# Side-chain changes in a minibinder against a STAS domain-containing protein

A helical leucine stands out at the binding site of the target, a STAS domain-containing protein from Streptosporangiaceae. In the starting model, the first two helices of a 71-residue minibinder meet around it. All structures here are computed, and every statement about binding rests on calculation rather than experiment.

Target sequence: MTLRHDSASEPDDATAADVTDAILYADRQLRLTYRPRPGAALIQLIGEVDSTNRPALAETLTRAGHDGDLLLIDLRHLCFVDAGGMRLLAQLCQAGTARVVNVPPYLRRLAELLDLPLCDGAPVVPTAAPIDAPDAG

Starting binder sequence: SAEEAERRLKELWKKFRKSKGAKNAEVREKVENLISKFYYVLNNYPEDSPEFKELVQDIFQKMENLIDSLQ

Computed backbone of the complex, before any changes:
């Protein structure tokens, strides 16, 4: 047995640090984090969305949804989004592949003014959704 | 106030939608991005700050210019 320098975790409150959000995408102004949930993926949008990073945002969200998981897109920390970004979010919601949560009031006002339906606070259940599931999920 | 500014924004948006520019996708995108910028200013600047007043007035001027330039 030779000496090994395998890293030992620092002593911290593992409860808070145990939330290990993977980084799906990051640039100077935007970070997407990912945390799995049963049948879903919780994705936080942190920072700003504009034309410089909207294509990367769209690609990242498409990849995150490829496994058939519902995307729960958390907007609490989204500081800015341009009209193209709002349309992207509305399109994902309308397709039934995503649902937004924690929509800040200013983004709700923007969505209402531009007539872009965001599926916040309401379940996005297609009319063909099975009803025999006991957890209705 | 922020409430008065938002009311003015909604009036300009309604005026734009009735204008000929609303059929032009490029102009429509410019106006929609000005609206997005307005809500950014609303969220990030105190309504009594000089920066809020200056940024909002600049947004309104740009919206009015776009509406008028299509006459």
């Amino acid at each position: 047995m030779t000496l090994r320098h395998d890293s030992a975790s620092e002593p911290d409150d593992a409860t808070a640090a145990d939330v290990t959000d993977a980084i799906l995408y990051a640039d100077r102004q935007l970070r997407l984090t990912y945390r799995p949930r049963p049948g879903a993926a919780l994705i936080q949008l942190i920072g700003e969305v504009d034309s410089t990073n909207r294509p990367a945002l769209a690609e990242t969200l498409t990849r995150a949804g490829h496994d058939g998981d519902l995307l729960l897109i958390d907007l609490r920390h989204l500081c800015f989004v341009d009209a193209g970004g709002m349309r992207l979010l509305a399109q994902l919601c309308q397709a039934g592949t995503a649902r937004v949560v924690n929509v800040p009031p200013y983004l709700r006002r923007l969505a209402e003014l531009l007539d872009l339906p965001l599926c916040d606070g309401a379940p996005v259940v297609p009319t063909a959704a099975p009803i025999d599931a006991p957890d209705a999920g | 106030s922020a409430e008065e500014a938002e009311r003015r924004l909604k009036e300009l948006w309604k005026k734009f939608r009735k204008s000929k520019g609303a059929k032009n996708a490029e102009v429509r995108e410019k106006v929609e991005n000005l609206i997005s910028k307005f809500y950014y200013v609303l969220n990030n600047y105190p309504e009594d700050s000089p920066e809020f007043k200056e940024l909002v007035q600049d947004i309104f001027q740009k919206m009015e210019n776009l509406i008028d330039s299509l006459q």

That leucine, L113, forms a nonpolar patch with target residues Y106, L110 and L114, bordered by F80, A83, R87 and R109. All mutations are in the binder. Each variant is built on and compared with the working design, the best one found up to that point.

## 1. E6Q and Y39F

With E6Q in helix 1 and Y39F in helix 2, the modelled interface deteriorates. Originally, E6 forms a salt bridge with target R109, and Y39 lies against target Y106, R109, L110 and L113. The variant cannot be placed reliably on the target, and either the lost charge or the lost hydroxyl could be responsible. The starting design is retained.

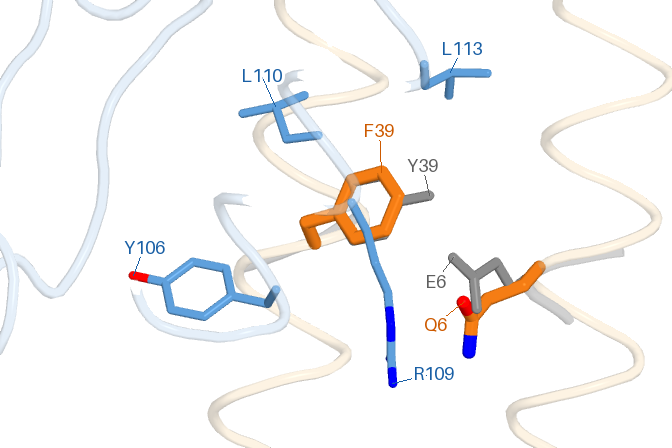
Y39F and E6Q are shown with target Y106, R109, L110 and L113, with old side chains in gray, new ones in orange and target residues in blue. In every panel, a dashed line is a polar contact in that particular model; only those that persist from model to model count as bonds in the text.

## 2. W13F and S36A

The modelled interface improves when W13F in helix 1 is combined with S36A in helix 2. F13 keeps the tryptophan's packing against target L113 and L114 but gives up its hydrogen bond to the L113 backbone. S36 touches target F80 and hydrogen-bonds to the A83 backbone, whereas A36 rests against target D82 and L110. Binder K10 also gains contact with target L113, and binder I35 with L110.

Smaller, less polar side chains may let the helices settle well enough to outweigh the lost hydrogen bonds, though neither mutation can be credited alone. Both enter the working design.

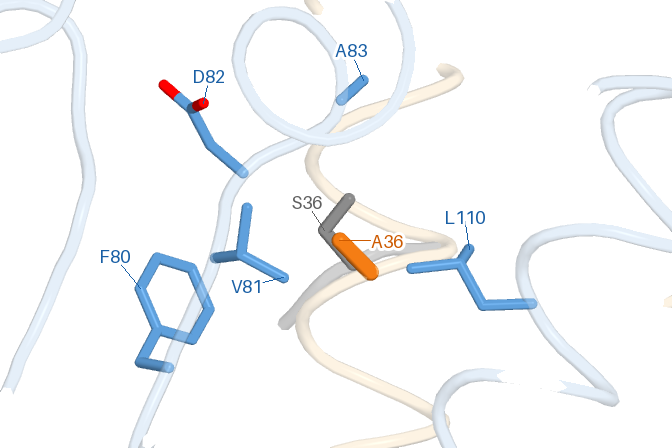
S36A is shown with target F80, V81, D82, A83 and L110.

## 3. A36V and E47P

This variant pairs A36V with the loop mutation E47P, and the modelled interface deteriorates. V36 reaches target F80 and A83 in addition to D82 and L110, while position 47 has no lasting target contact in either form. The extra contacts bring no net benefit: branched valine may crowd the site, or proline may strain the loop. Neither is kept.

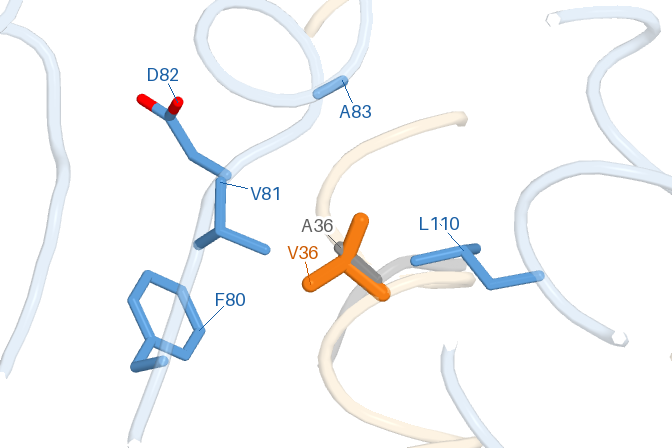
A36V appears beside target F80, V81, D82, A83 and L110.

## 4. I35L and Y39M

Introducing I35L and Y39M into helix 2 makes the modelled interface deteriorate sharply. I35 sits against target L110, L113 and L114, but L35 only grazes L110 and L114. M39 keeps the tyrosine's partners, yet binder F13 loses its packing with target L113 and L114. This suggests that reshaping helix 2 disturbs how helix 1 meets the leucine patch. The working design stands.

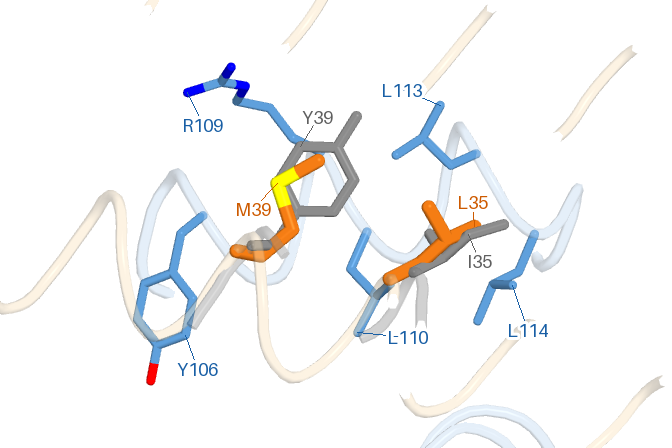
Y39M and I35L are drawn with target Y106, R109, L110, L113 and L114.

## 5. K10R and N33T

K10R in helix 1 and N33T in helix 2 together bring a large deterioration of the modelled interface. In the working design, K10 touches target L113 and N33 hydrogen-bonds to the backbone of target A83. The variant has no dependable bound arrangement. Threonine may be too short to preserve that bond, but an effect of arginine cannot be excluded. Both mutations are dropped.

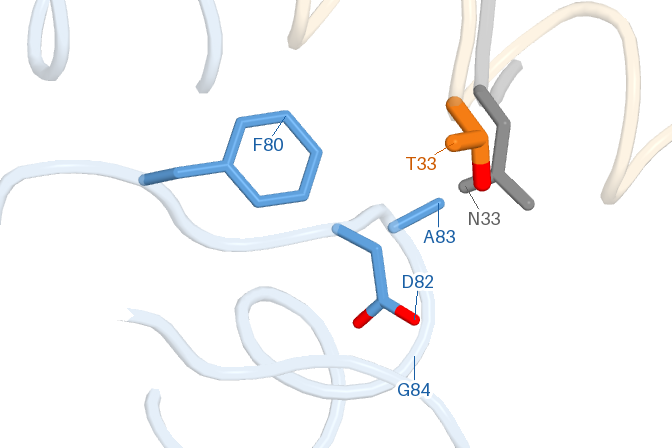
N33T is shown near target F80, D82, A83 and G84.

## 6. E6W and N33V

The modelled interface deteriorates greatly with E6W and N33V. Tryptophan cannot reproduce the E6 salt bridge to target R109, and a valine side chain cannot hydrogen-bond to target A83 as N33 does. Losing these polar links is a plausible cause, although the variant's placement is too uncertain to reveal new contacts. It is set aside.

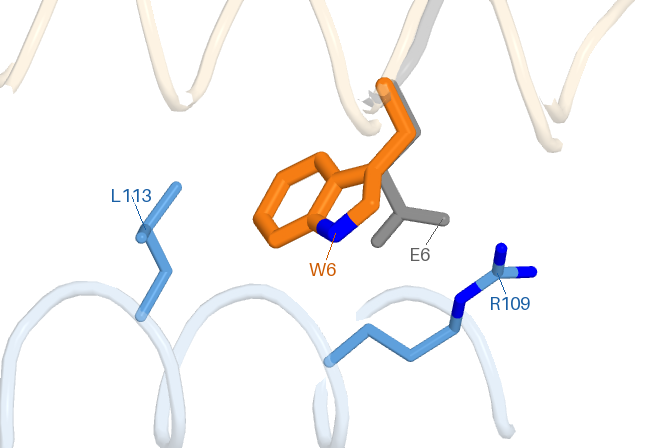
E6W is shown with target R109 and L113, with the variant superimposed on the earlier design's pose.

## 7. L9F

On its own, L9F in helix 1 causes the modelled interface to deteriorate severely. L9 nestles against target L113, whereas the F9 variant yields no trustworthy complex. Both side chains are hydrophobic, so the likely difficulty is the size and rigidity of the ring. Leucine stays.

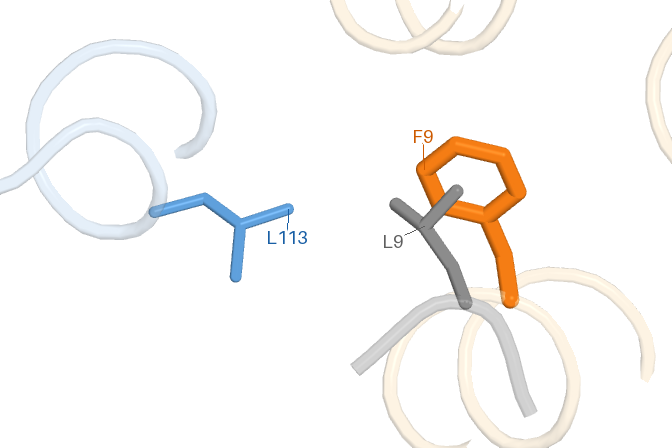
L9F is drawn beside target L113.

## 8. F13K and Y40P

When F13K accompanies Y40P, the modelled interface deteriorates steeply. Beforehand, F13 covers target L113 and L114, and Y40 in helix 2 leans on target C79 and F80; afterwards, the binder's position is unresolved. Lysine brings charge to a nonpolar patch, while proline removes an aromatic ring and tends to break helices. Either could explain the result, and neither is adopted.

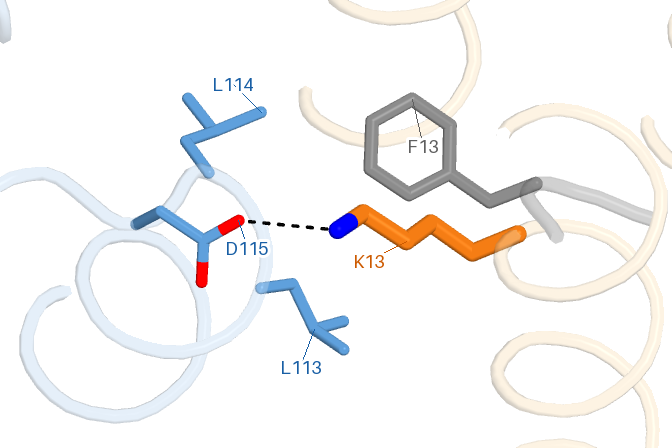
F13K appears with target L113, L114 and D115.

## 9. A36L

The single mutation A36L produces a large deterioration in the modelled interface. The alanine methyl group fits against target D82 and L110, but with leucine no convincing bound arrangement emerges. Helix 2 probably approaches the target too closely here to accommodate a bulky side chain. A36 is retained.

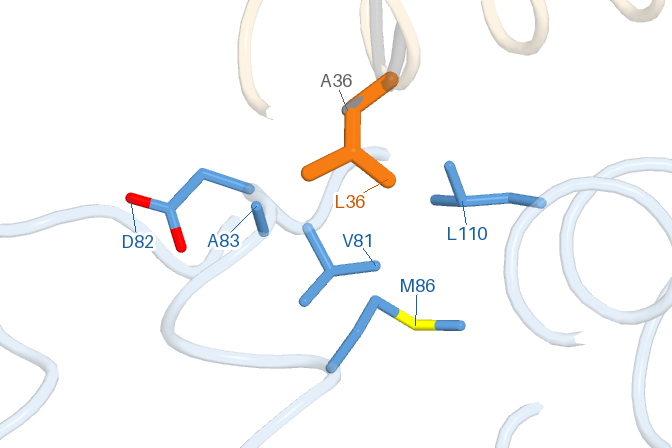
A36L is shown with target V81, D82, A83, M86 and L110, with the variant overlaid on the earlier design's pose.

## 10. S19T and I35A

With S19T in a loop and I35A in helix 2, the modelled interface improves. Position 19 makes no persistent target contact before or after. A35 only brushes target L110 and L113, where isoleucine packs against both and against L114. Binder K10 and Y39 also lose their packing with target L113.

These thinner contacts do not explain the gain. A smaller residue at 35 might ease the seating of the helix, but the loop mutation may also contribute. Both are carried forward.

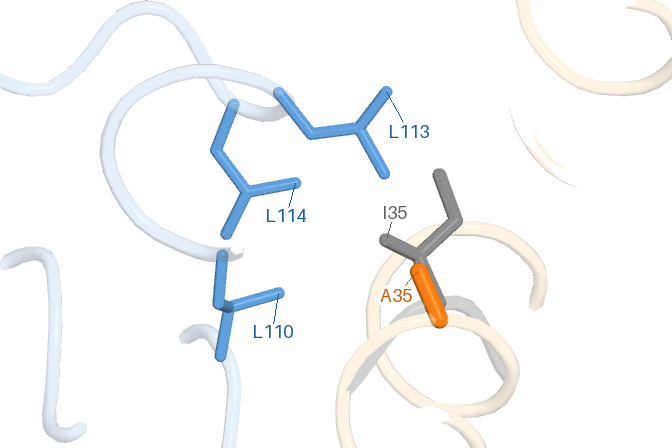
I35A is drawn with target L110, L113 and L114.

## 11. F13D and A36N

Combining F13D with A36N makes the modelled interface deteriorate drastically. In the working design, F13 contacts target L113 and L114, and A36 now lies against target F80 and L110. The variant cannot be positioned with confidence. Aspartate is costly to bury among leucines, and asparagine adds bulk and polarity where space seems limited, so both may contribute. The pair is discarded.

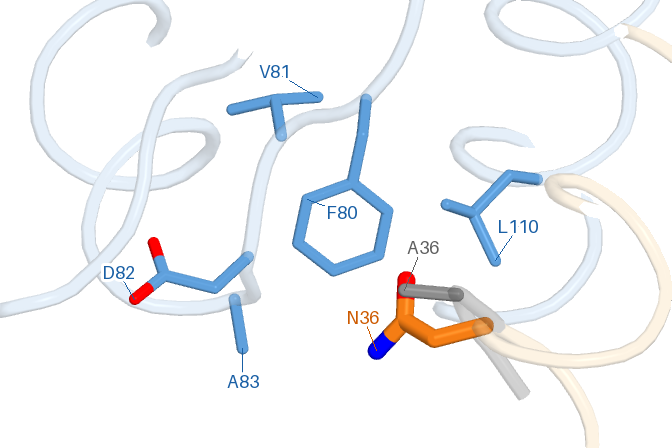
A36N is shown among target F80, V81, D82, A83 and L110.

## 12. E32M

The modelled interface deteriorates sharply with E32M alone. E32, in helix 2, forms a salt bridge with target R87 and touches L114. Methionine keeps the L114 contact and adds target A83, but cannot pair with a charge. Binder E29 takes up a salt bridge with R87, apparently without compensating, which suggests that the exact position of the acidic group matters. E32 remains.

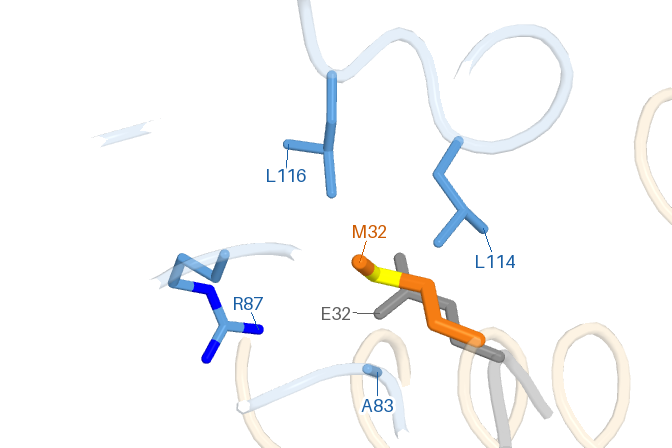
E32M appears with target A83, R87, L114 and L116.

## 13. E6F and L9M

Helix 1 receives E6F and L9M, and the modelled interface deteriorates greatly. F6 rests against target R109 in place of the salt bridge, while M9 contacts target L113 just as leucine does. The lost charge pair is the more evident chemical change, though this variant alone cannot separate the two mutations. The working design is unchanged.

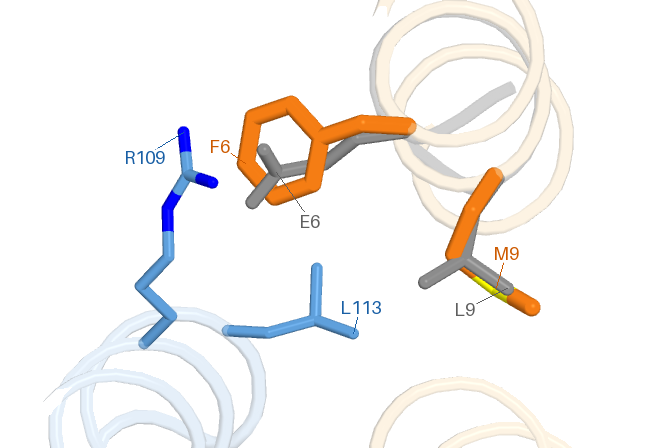
E6F and L9M are shown with target R109 and L113.

## 14. E32M and A36L

Together, E32M and A36L lead to a severe deterioration of the modelled interface. They replace the glutamate that meets target R87 and L114 and the alanine that meets target F80 and L110, and no reliable complex results. Each is also strongly unfavorable alone, and there is no sign that one rescues the other. Neither is carried forward.

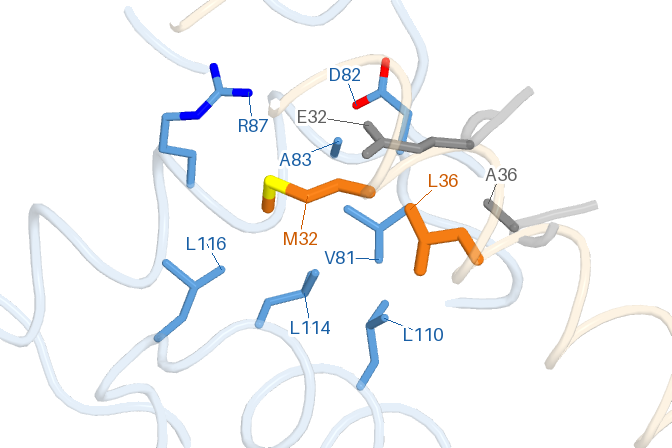
A36L and E32M are drawn with target residues including D82, A83, R87, L110 and L114.

## 15. K10R and E29Q

For K10R in helix 1 with E29Q in helix 2, the modelled interface deteriorates. K10 skims target L113, and R10 adds only a faint contact with target E112. Both E29 and Q29 lie at the edge of contact with target R54. Such marginal contacts explain little, although neutralizing E29 could weaken a longer-range attraction to the arginine. The variant is not kept.

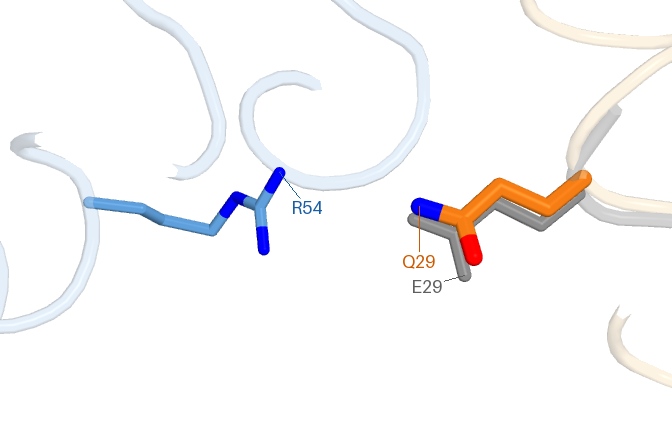
E29Q is shown beside target R54.

## 16. D58S

The modelled interface improves with D58S in helix 3. Neither aspartate nor serine has a stable contact with the target, so direct interactions offer no explanation. An indirect effect on the binder's fold or overall charge is possible. S58 joins the working design.

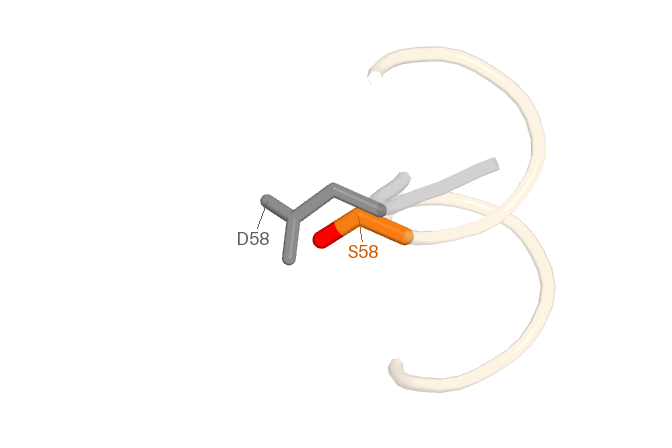
D58S is shown with no target residue near enough to be drawn.

## 17. E4A and Q61S

E4A in helix 1 and Q61S in helix 3 leave the modelled interface essentially unchanged. Neither position engages the target consistently before or after mutation, which fits the neutral result. The working design keeps E4 and Q61.

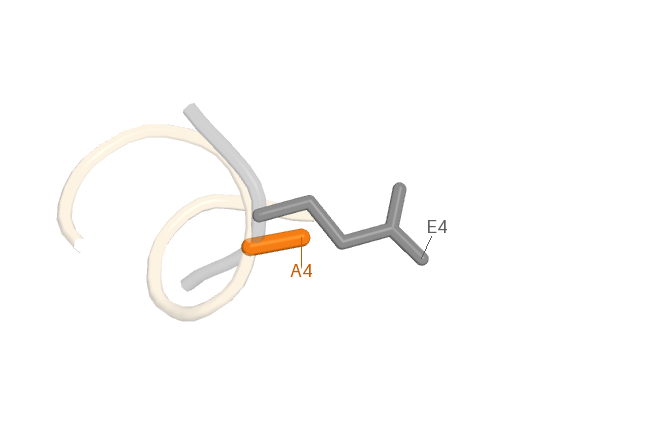
E4A is shown without target residues, none being close by.

## 18. L9M

With L9M alone, the modelled interface stays about the same. Methionine preserves the packing against target L113, and its flexible chain presumably adapts where the phenylalanine ring of variant 7 cannot. This tolerance points to E6F as the likelier cause of the deterioration in variant 13. L9 is retained.

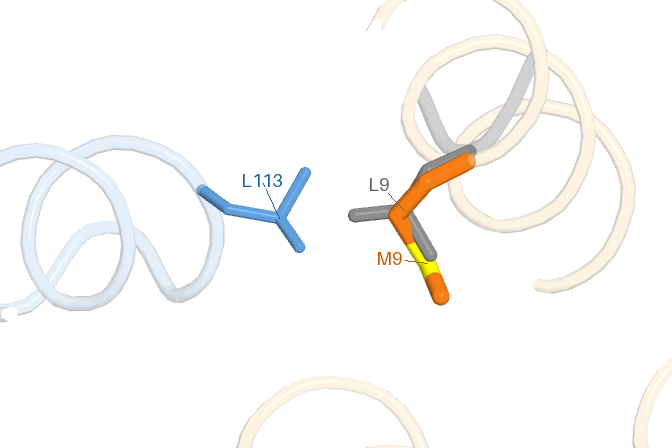
L9M is drawn next to target L113.

## 19. F13W and E32V

When F13W is paired with E32V, the modelled interface deteriorates steeply. W13 regains its hydrogen bond to the backbone of target L113 and still covers L113 and L114. V32 keeps the glutamate's contacts with target A83 and L114 but loses the salt bridge to R87. Elsewhere, binder L9 no longer packs against L113, binder R17 loses a hydrogen bond to the L113 backbone, and binder R28 is no longer near the like-charged R87.

Loss of the salt bridge would agree with variant 12, although the larger ring at 13 may also displace helix 1. Neither mutation is adopted.

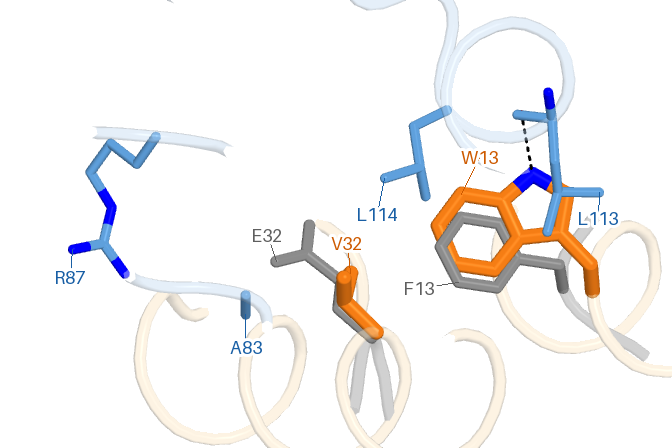
E32V and F13W appear with target A83, R87, L113 and L114.

## The final design and the target's preferences

The best design overall is variant 16, which carries W13F, S19T, I35A, S36A and D58S. Its modelled interface is greatly improved over the start and is predicted with confidence.

Final binder sequence: SAEEAERRLKELFKKFRKTKGAKNAEVREKVENLAAKFYYVLNNYPEDSPEFKELVQSIFQKMENLIDSLQ

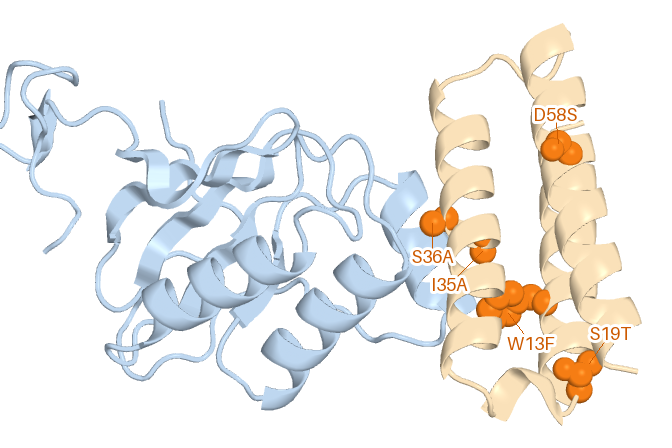
The whole final complex is shown with the target in pale blue, the binder in pale orange and side chains that differ from the start as orange spheres.

The predictions favor a well-fitted hydrophobic cover for target L113 and L114. Binder position 9 accepts leucine or methionine but not phenylalanine. Phenylalanine serves at 13, and variants with a charge there fare much worse, though each carries a second mutation. Along helix 2, binder Y39 meets target Y106, R109 and L110, Y40 meets F80, and N43 meets Y106; none of these is varied in isolation. Position 36 is best kept small, and alanine also suffices at 35.

Around this core, the predictions favor specific polar partners. The clearest is binder E32 opposite target R87, where nonpolar packing is no substitute. Paired mutations give weaker support for keeping binder N33 against the A83 backbone and E29 opposite R54, with which it forms a salt bridge in the final model. E6 also appears worth keeping, although its earlier salt bridge to target R109 is not among the final contacts. The changes to avoid, on this computed evidence, are bulk at 36, a rigid ring at 9, and removal of the acidic groups that face the target's arginines.